Researcher: The target is an archaeal HPt domain-containing protein, possibly just one domain of it.

Target sequence: MSDEFIKVSTQEINEEIALIKKILESCNTDSDISKNSQDIEGHIHKIKGLAPMMGKPGIGEIAALNDTLLNHIMEGQNMEGILTILTESTVFMTNSMNGHEQNTNELKQKMETNYSKYLD

The starting design, an 89-residue minibinder: SFLEKLLALIENEKNELKADYPEVFDEDIDFLYPRLAQLARSRVAAGESDADVFDQVLDVIDVMEKAVDNLWDEATGTSGGSRRARRRR

What is the site like?

Modeller: It is mostly helical. The target's Phe5, Val8, Leu50, Pro52 and Met53 form a hydrophobic patch, bordered by Glu4, Glu12, His45, Lys48 and the N-terminal Met1 and Ser2. The binder covers it with helices 2 and 3. Every structure and binding effect discussed here is computed, not measured.

Researcher: The first mutant has Leu36Val and Leu39Trp in helix 2. Both leucines touch the target's Met53, and Leu39 also meets its Pro52. What happens?

Modeller: Predicted affinity decreases relative to the start. Val36 hardly reaches Met53, Trp39 lies against the target's Gly49 and Met53, and the binder's Arg43 loses its hold on target Lys48. Shortening one side chain while enlarging its neighbour probably unsettles the helix.

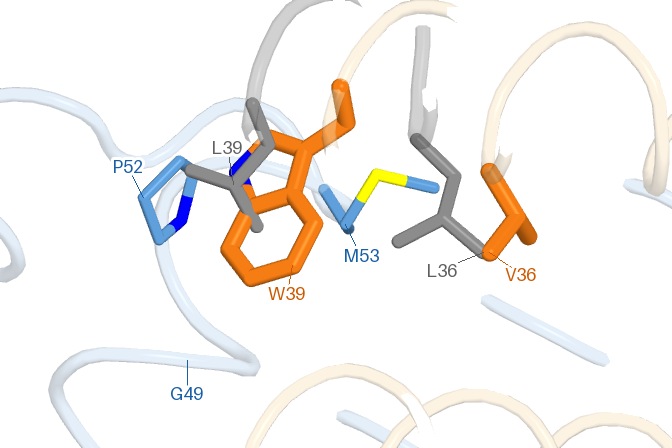
Leu36Val and Leu39Trp beside target Gly49, Pro52 and Met53, with old side chains gray, new ones orange and target residues blue. Here and below, any dashes link polar atoms that lie close in one sampled model; the text follows the consensus of the predictions, so the two can differ.

Researcher: What about Arg43Glu in helix 2 and Glu48His in the following loop? Arg43 hydrogen-bonds to the backbone of target Lys48, and Glu48 forms a salt bridge with that lysine.

Modeller: The modelled interface deteriorates. Both new residues only graze the lysine, and the binder's Gln56 loses contact with it too. The missing polar links are the likely cost.

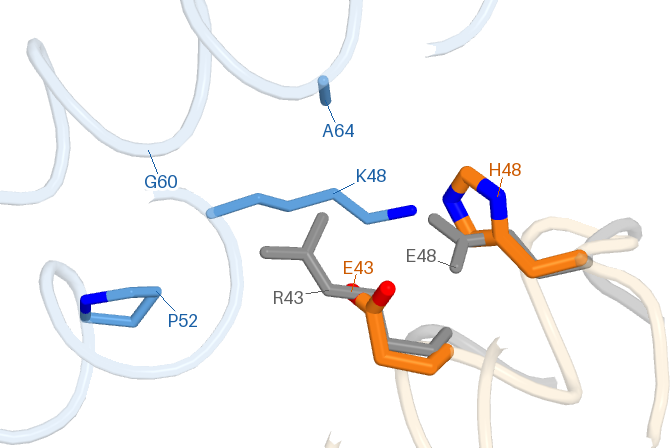
Arg43Glu and Glu48His near target Lys48 and Pro52.

Researcher: And Leu32Trp with Leu71Arg? Leu32, in helix 2, touches the target's Met1 and Phe5; Leu71, in helix 3, touches its Met1 and Glu4.

Modeller: Predicted affinity is about the same, so the start remains the best design so far. Trp32 additionally reaches target Ile6 and Met53, while Arg71 keeps only Glu4. Gains and losses may cancel.

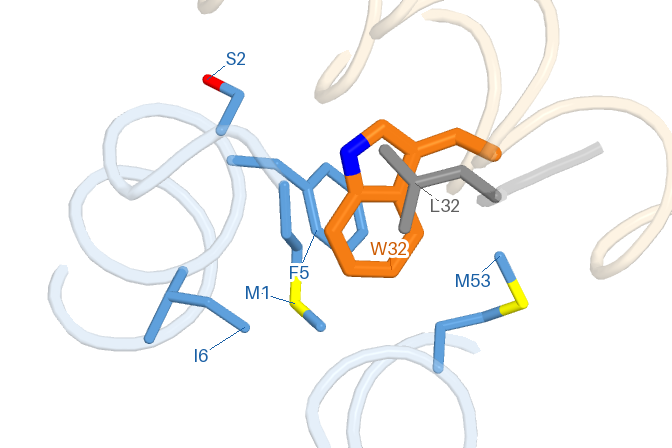
Leu32Trp among target Met1, Phe5, Ile6 and Met53.

Researcher: How do Asp28Glu and Val63Leu fare? Asp28, in helix 2, hydrogen-bonds to the backbone of target Met1 and Ser2. Val63, in helix 3, sits among the target's Phe5, Val8, Ser9 and Leu50.

Modeller: Predicted affinity decreases sharply, and the binder cannot be placed reliably, so there are no contacts to interpret. Each side chain gains a carbon, which might spoil a close fit, but neither change is isolated.

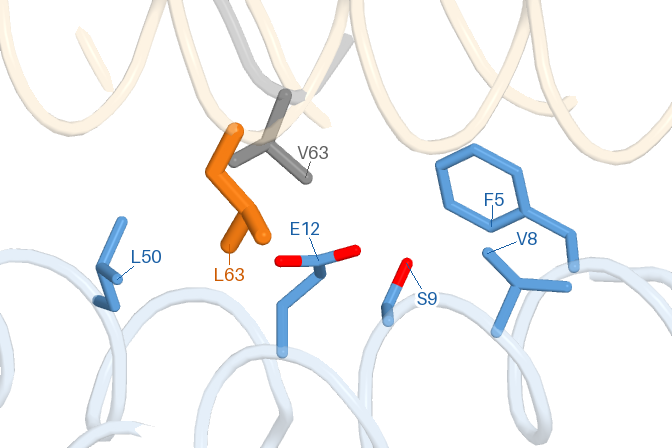
Val63Leu with target Phe5, Val8, Ser9, Glu12 and Leu50.

Researcher: Suppose Asp28Thr comes with Glu48Pro, changing the residues that hold the target's N-terminus and Lys48.

Modeller: The modelled interface deteriorates greatly, again leaving no trustworthy pose. Threonine lacks aspartate's charge, and proline constrains the loop and cannot form a salt bridge. Both mutants that replace Asp28 suggest it matters, though each carries a second change.

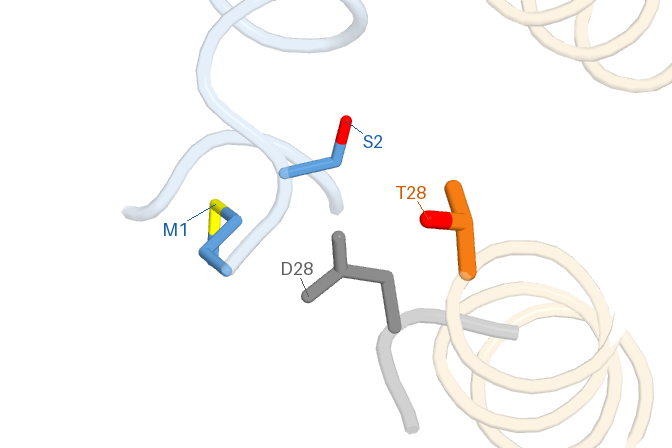
Asp28Thr beside target Met1 and Ser2.

Researcher: Next come Asp59Thr and Met64Ile in helix 3. Asp59 only brushes the target's His45, Lys46 and Leu50, while Met64 rests on its Phe5.

Modeller: Predicted affinity increases, making this the best design so far, and both changes carry forward. Thr59 now packs against Leu50, and Ile64 keeps the Phe5 contact. Threonine's methyl group plausibly suits a leucine neighbour better than a carboxylate, which is costly to shield from water, but isoleucine may contribute too.

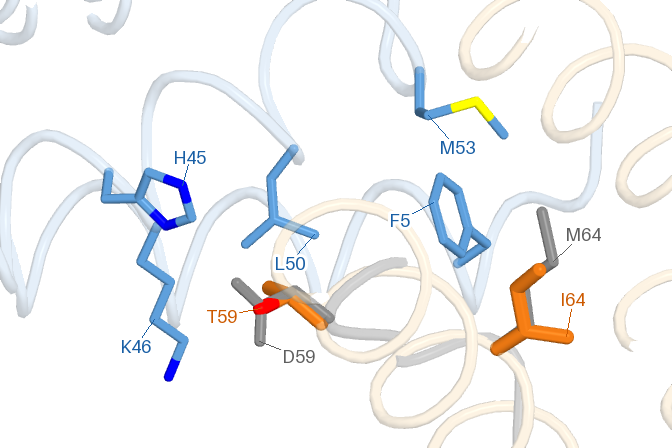
Asp59Thr and Met64Ile with target Phe5, His45, Lys46 and Leu50.

Researcher: On that design, what do Ala67Asp and Leu71Tyr do? Both old residues touch target Glu4 from helix 3, and Ala67 also meets target Phe5.

Modeller: There is a large decrease in predicted affinity, and no dependable pose emerges. My inference is that aspartate brings negative charge too close to Glu4 and the nonpolar ring of Phe5, although tyrosine's bulk could also matter.

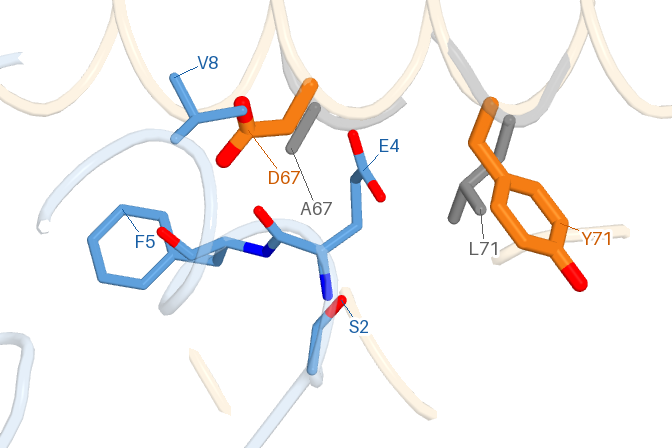
Ala67Asp and Leu71Tyr laid onto the earlier design's pose, near target Ser2, Glu4, Phe5 and Val8.

Researcher: What if Val63Leu is paired with Arg35Phe? Arg35, in helix 2, touches target Met53, and Val63 still contacts target Phe5, Val8, Ser9 and Leu50.

Modeller: Predicted affinity holds roughly level, and neither change is kept. Phe35 adds the target's Met1 and Pro52, while Leu63 trades Phe5 and Ser9 for target Glu12. So leucine can be accommodated here, perhaps because the added aromatic packing compensates.

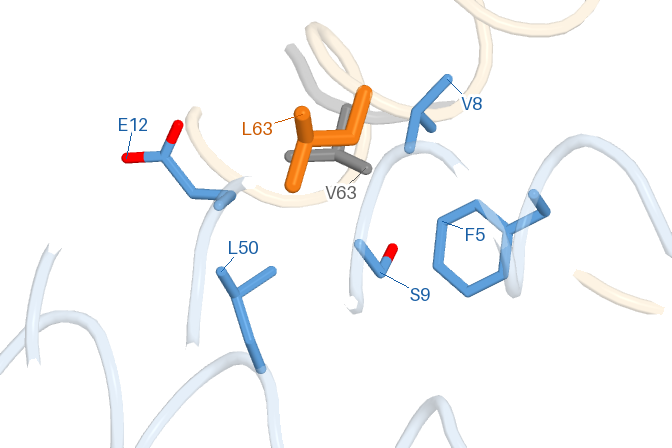
Val63Leu amid target Phe5, Val8, Ser9, Glu12 and Leu50.

Researcher: Consider Ala67Arg and Asn70Tyr in helix 3. Ala67 lies against target Glu4 and Phe5, and Asn70 hydrogen-bonds to that glutamate.

Modeller: The modelled interface deteriorates severely, and the binder shifts. Both new residues contact target Val8, and Arg67 forms a salt bridge with target Glu12, but the hydrogen bond to Glu4 is gone. The binder's Leu39 also leaves target Met53. Arginine probably cannot fit where alanine sat, and a new salt bridge need not repay a displaced interface.

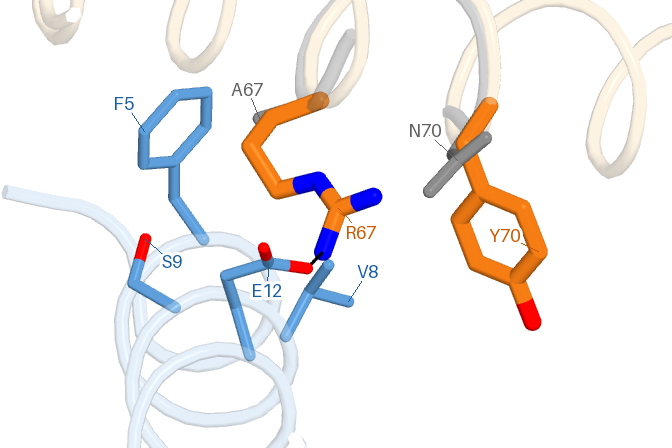
Ala67Arg and Asn70Tyr near target Val8 and Glu12, with the old binder laid onto the new pose.

Researcher: And Val63Trp with Leu71Tyr? The valine nestles by target Phe5, Val8, Ser9 and Leu50, and the leucine touches target Glu4.

Modeller: Predicted affinity decreases steeply. Tyr71 retains Glu4, but Trp63 leaves Phe5 and Val8 and reaches the target's Glu12 and Met54. The binder's Thr59 and Leu39 lose target Leu50 and Met53, respectively. The indole may wedge the surfaces apart, though tyrosine could share the blame.

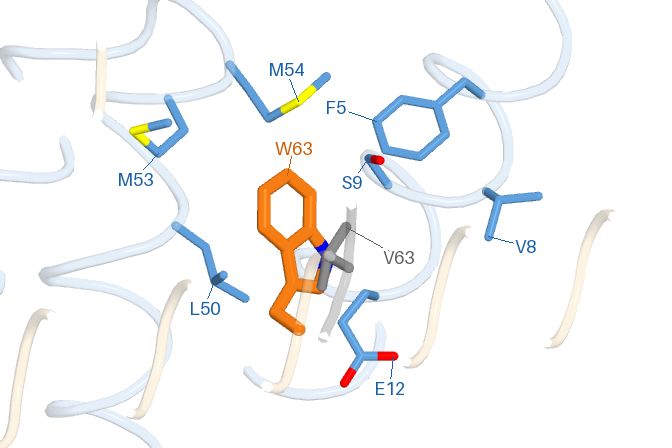
Val63Trp with target Phe5, Val8, Glu12, Leu50 and Met54.

Researcher: What about Asp52Ser and Val68Trp in helix 3? Asp52 touches target His45, with a backbone hydrogen bond, and lies near the target's Asp67. Val68 has no lasting target contact.

Modeller: The modelled interface improves, and both changes join the best design so far. Ser52 hydrogen-bonds to His45, Trp68 reaches target Ser2, and the binder's Gln56 gains contact with His45. Relieving repulsion between the aspartates while keeping a hydrogen bond may help, as may the tryptophan's packing; their shares cannot be separated.

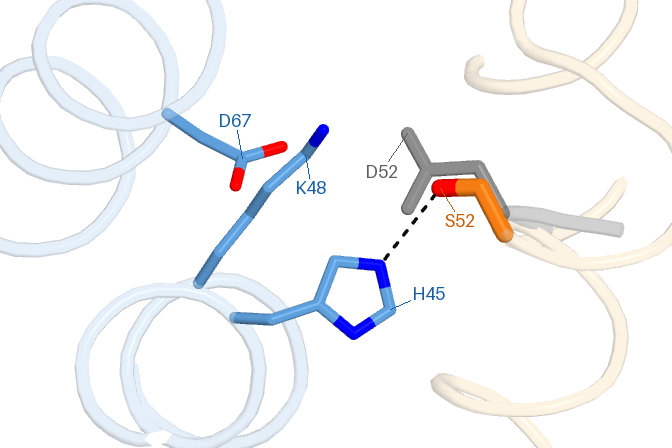
Asp52Ser near target His45, Lys48 and Asp67.

Researcher: Then take Leu36Ile and Ser52Leu, where Leu36 touches target Met53 and Ser52 has that bond to His45.

Modeller: Predicted affinity decreases greatly. Ile36 still meets Met53, but Leu52 touches His45 without a hydrogen bond, and the binder's Leu39 loses target Pro52 and Met53. Both the lost bond and the altered branching at binder position 36 are plausible causes.

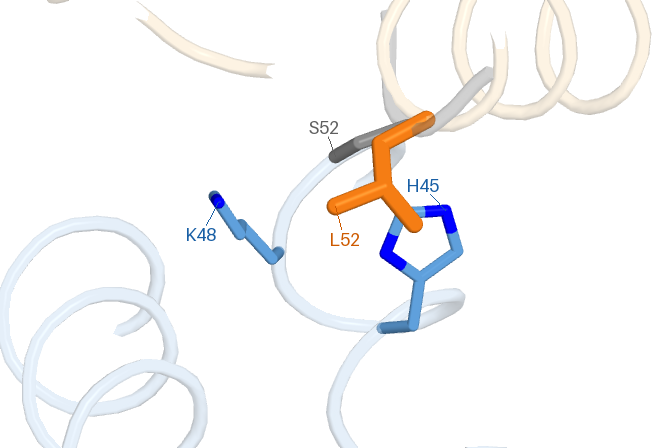
Ser52Leu beside target His45 and Lys48.

Researcher: How about Leu32Ile and Leu36Ala? These leucines rest on the target's Phe5 and Met53, respectively.

Modeller: The result is a large deterioration of the modelled interface. Ile32 keeps Phe5, but Ala36 scarcely reaches Met53. The binder's Leu39 again loses both partners, and its Ala67 loses Phe5. All three replacements of Leu36 fit the idea that its shape seats helix 2, though none comes alone.

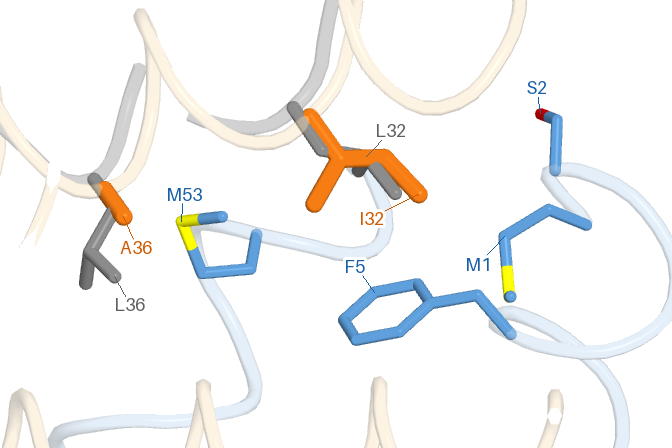
Leu32Ile and Leu36Ala with target Met1, Ser2, Phe5 and Met53.

Researcher: What follows from Ser52Leu with Val60Phe? Ser52 bonds to target His45, and Val60, in helix 3, touches target Phe5 and Met53.

Modeller: Predicted affinity decreases by a wide margin, and the binder's placement becomes too uncertain to read contacts. Phenylalanine may overcrowd the middle of the interface, while leucine's side chain cannot supply serine's hydrogen bond.

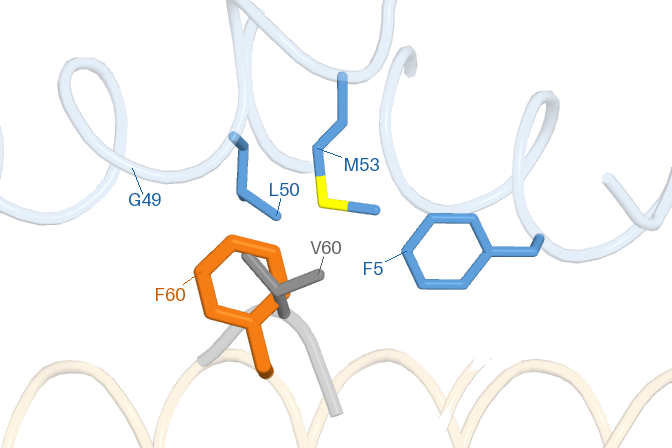
Val60Phe among target Phe5, Gly49, Leu50 and Met53.

Researcher: And Val24Leu with Phe31Glu in helix 2? Val24 makes no consistent target contact, while Phe31 touches target Met1.

Modeller: Predicted affinity is essentially unchanged, so neither is kept. Leu24 still has no steady partner and Glu31 only skims Met1, but the binder's Leu32 and Arg35 pick up that methionine. This edge seems forgiving, perhaps because the target's terminus can adjust.

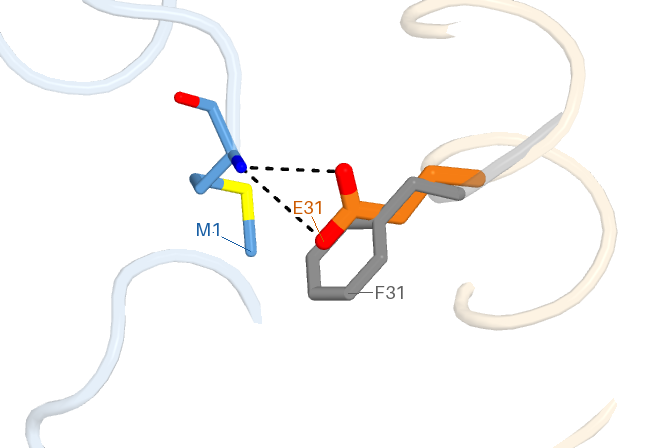
Phe31Glu beside target Met1.

Researcher: What do Ile64Leu and Leu71His do? Ile64 contacts target Phe5, and Leu71 contacts target Glu4.

Modeller: With these, the modelled interface deteriorates. Leu64 stays on Phe5, but His71 makes little contact with Glu4, and the binder's Trp68 loses target Ser2. Looser packing along this end of helix 3 is the likely reason, and either change could cause it.

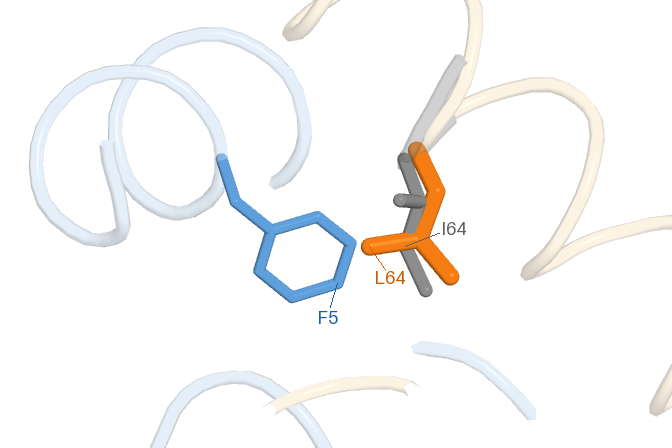
Ile64Leu beside target Phe5.

Researcher: Which design is best overall?

Modeller: The one carrying Asp52Ser, Asp59Thr, Met64Ile and Val68Trp. Its predicted affinity is far higher than the start's, and its interface is modelled with confidence.

Its sequence: SFLEKLLALIENEKNELKADYPEVFDEDIDFLYPRLAQLARSRVAAGESDASVFDQVLTVIDVIEKAWDNLWDEATGTSGGSRRARRRR

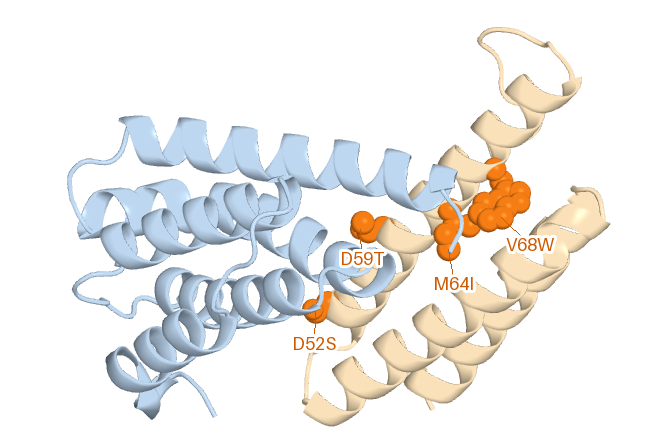
The whole final complex, with the target pale blue, the binder pale orange and side chains that differ from the start as orange spheres.

Researcher: So what does this target want from a binder?

Modeller: The predictions favor a closely fitted aliphatic centre, though paired changes make each preference an inference. The binder's Leu32, Val60, Val63 and Ile64 surround target Phe5, its Leu36 and Leu39 cover target Met53, and its Thr59 meets target Leu50.

Around that centre, they favor polar partners: binder Arg43 and Glu48 for the target's Lys48, a small neutral Ser52 for its His45, Asn70 for its Glu4, and Asp28 beside its N-terminus. Aromatic bulk appears acceptable at binder positions 32, 35 and 68, whereas position 67 seems to need something small and uncharged.

They disfavor large rings at binder positions 60 and 63, shortening or reshaping Leu36, giving up the polar links at the rim, and placing acidic side chains against the target's Glu4 or Asp67.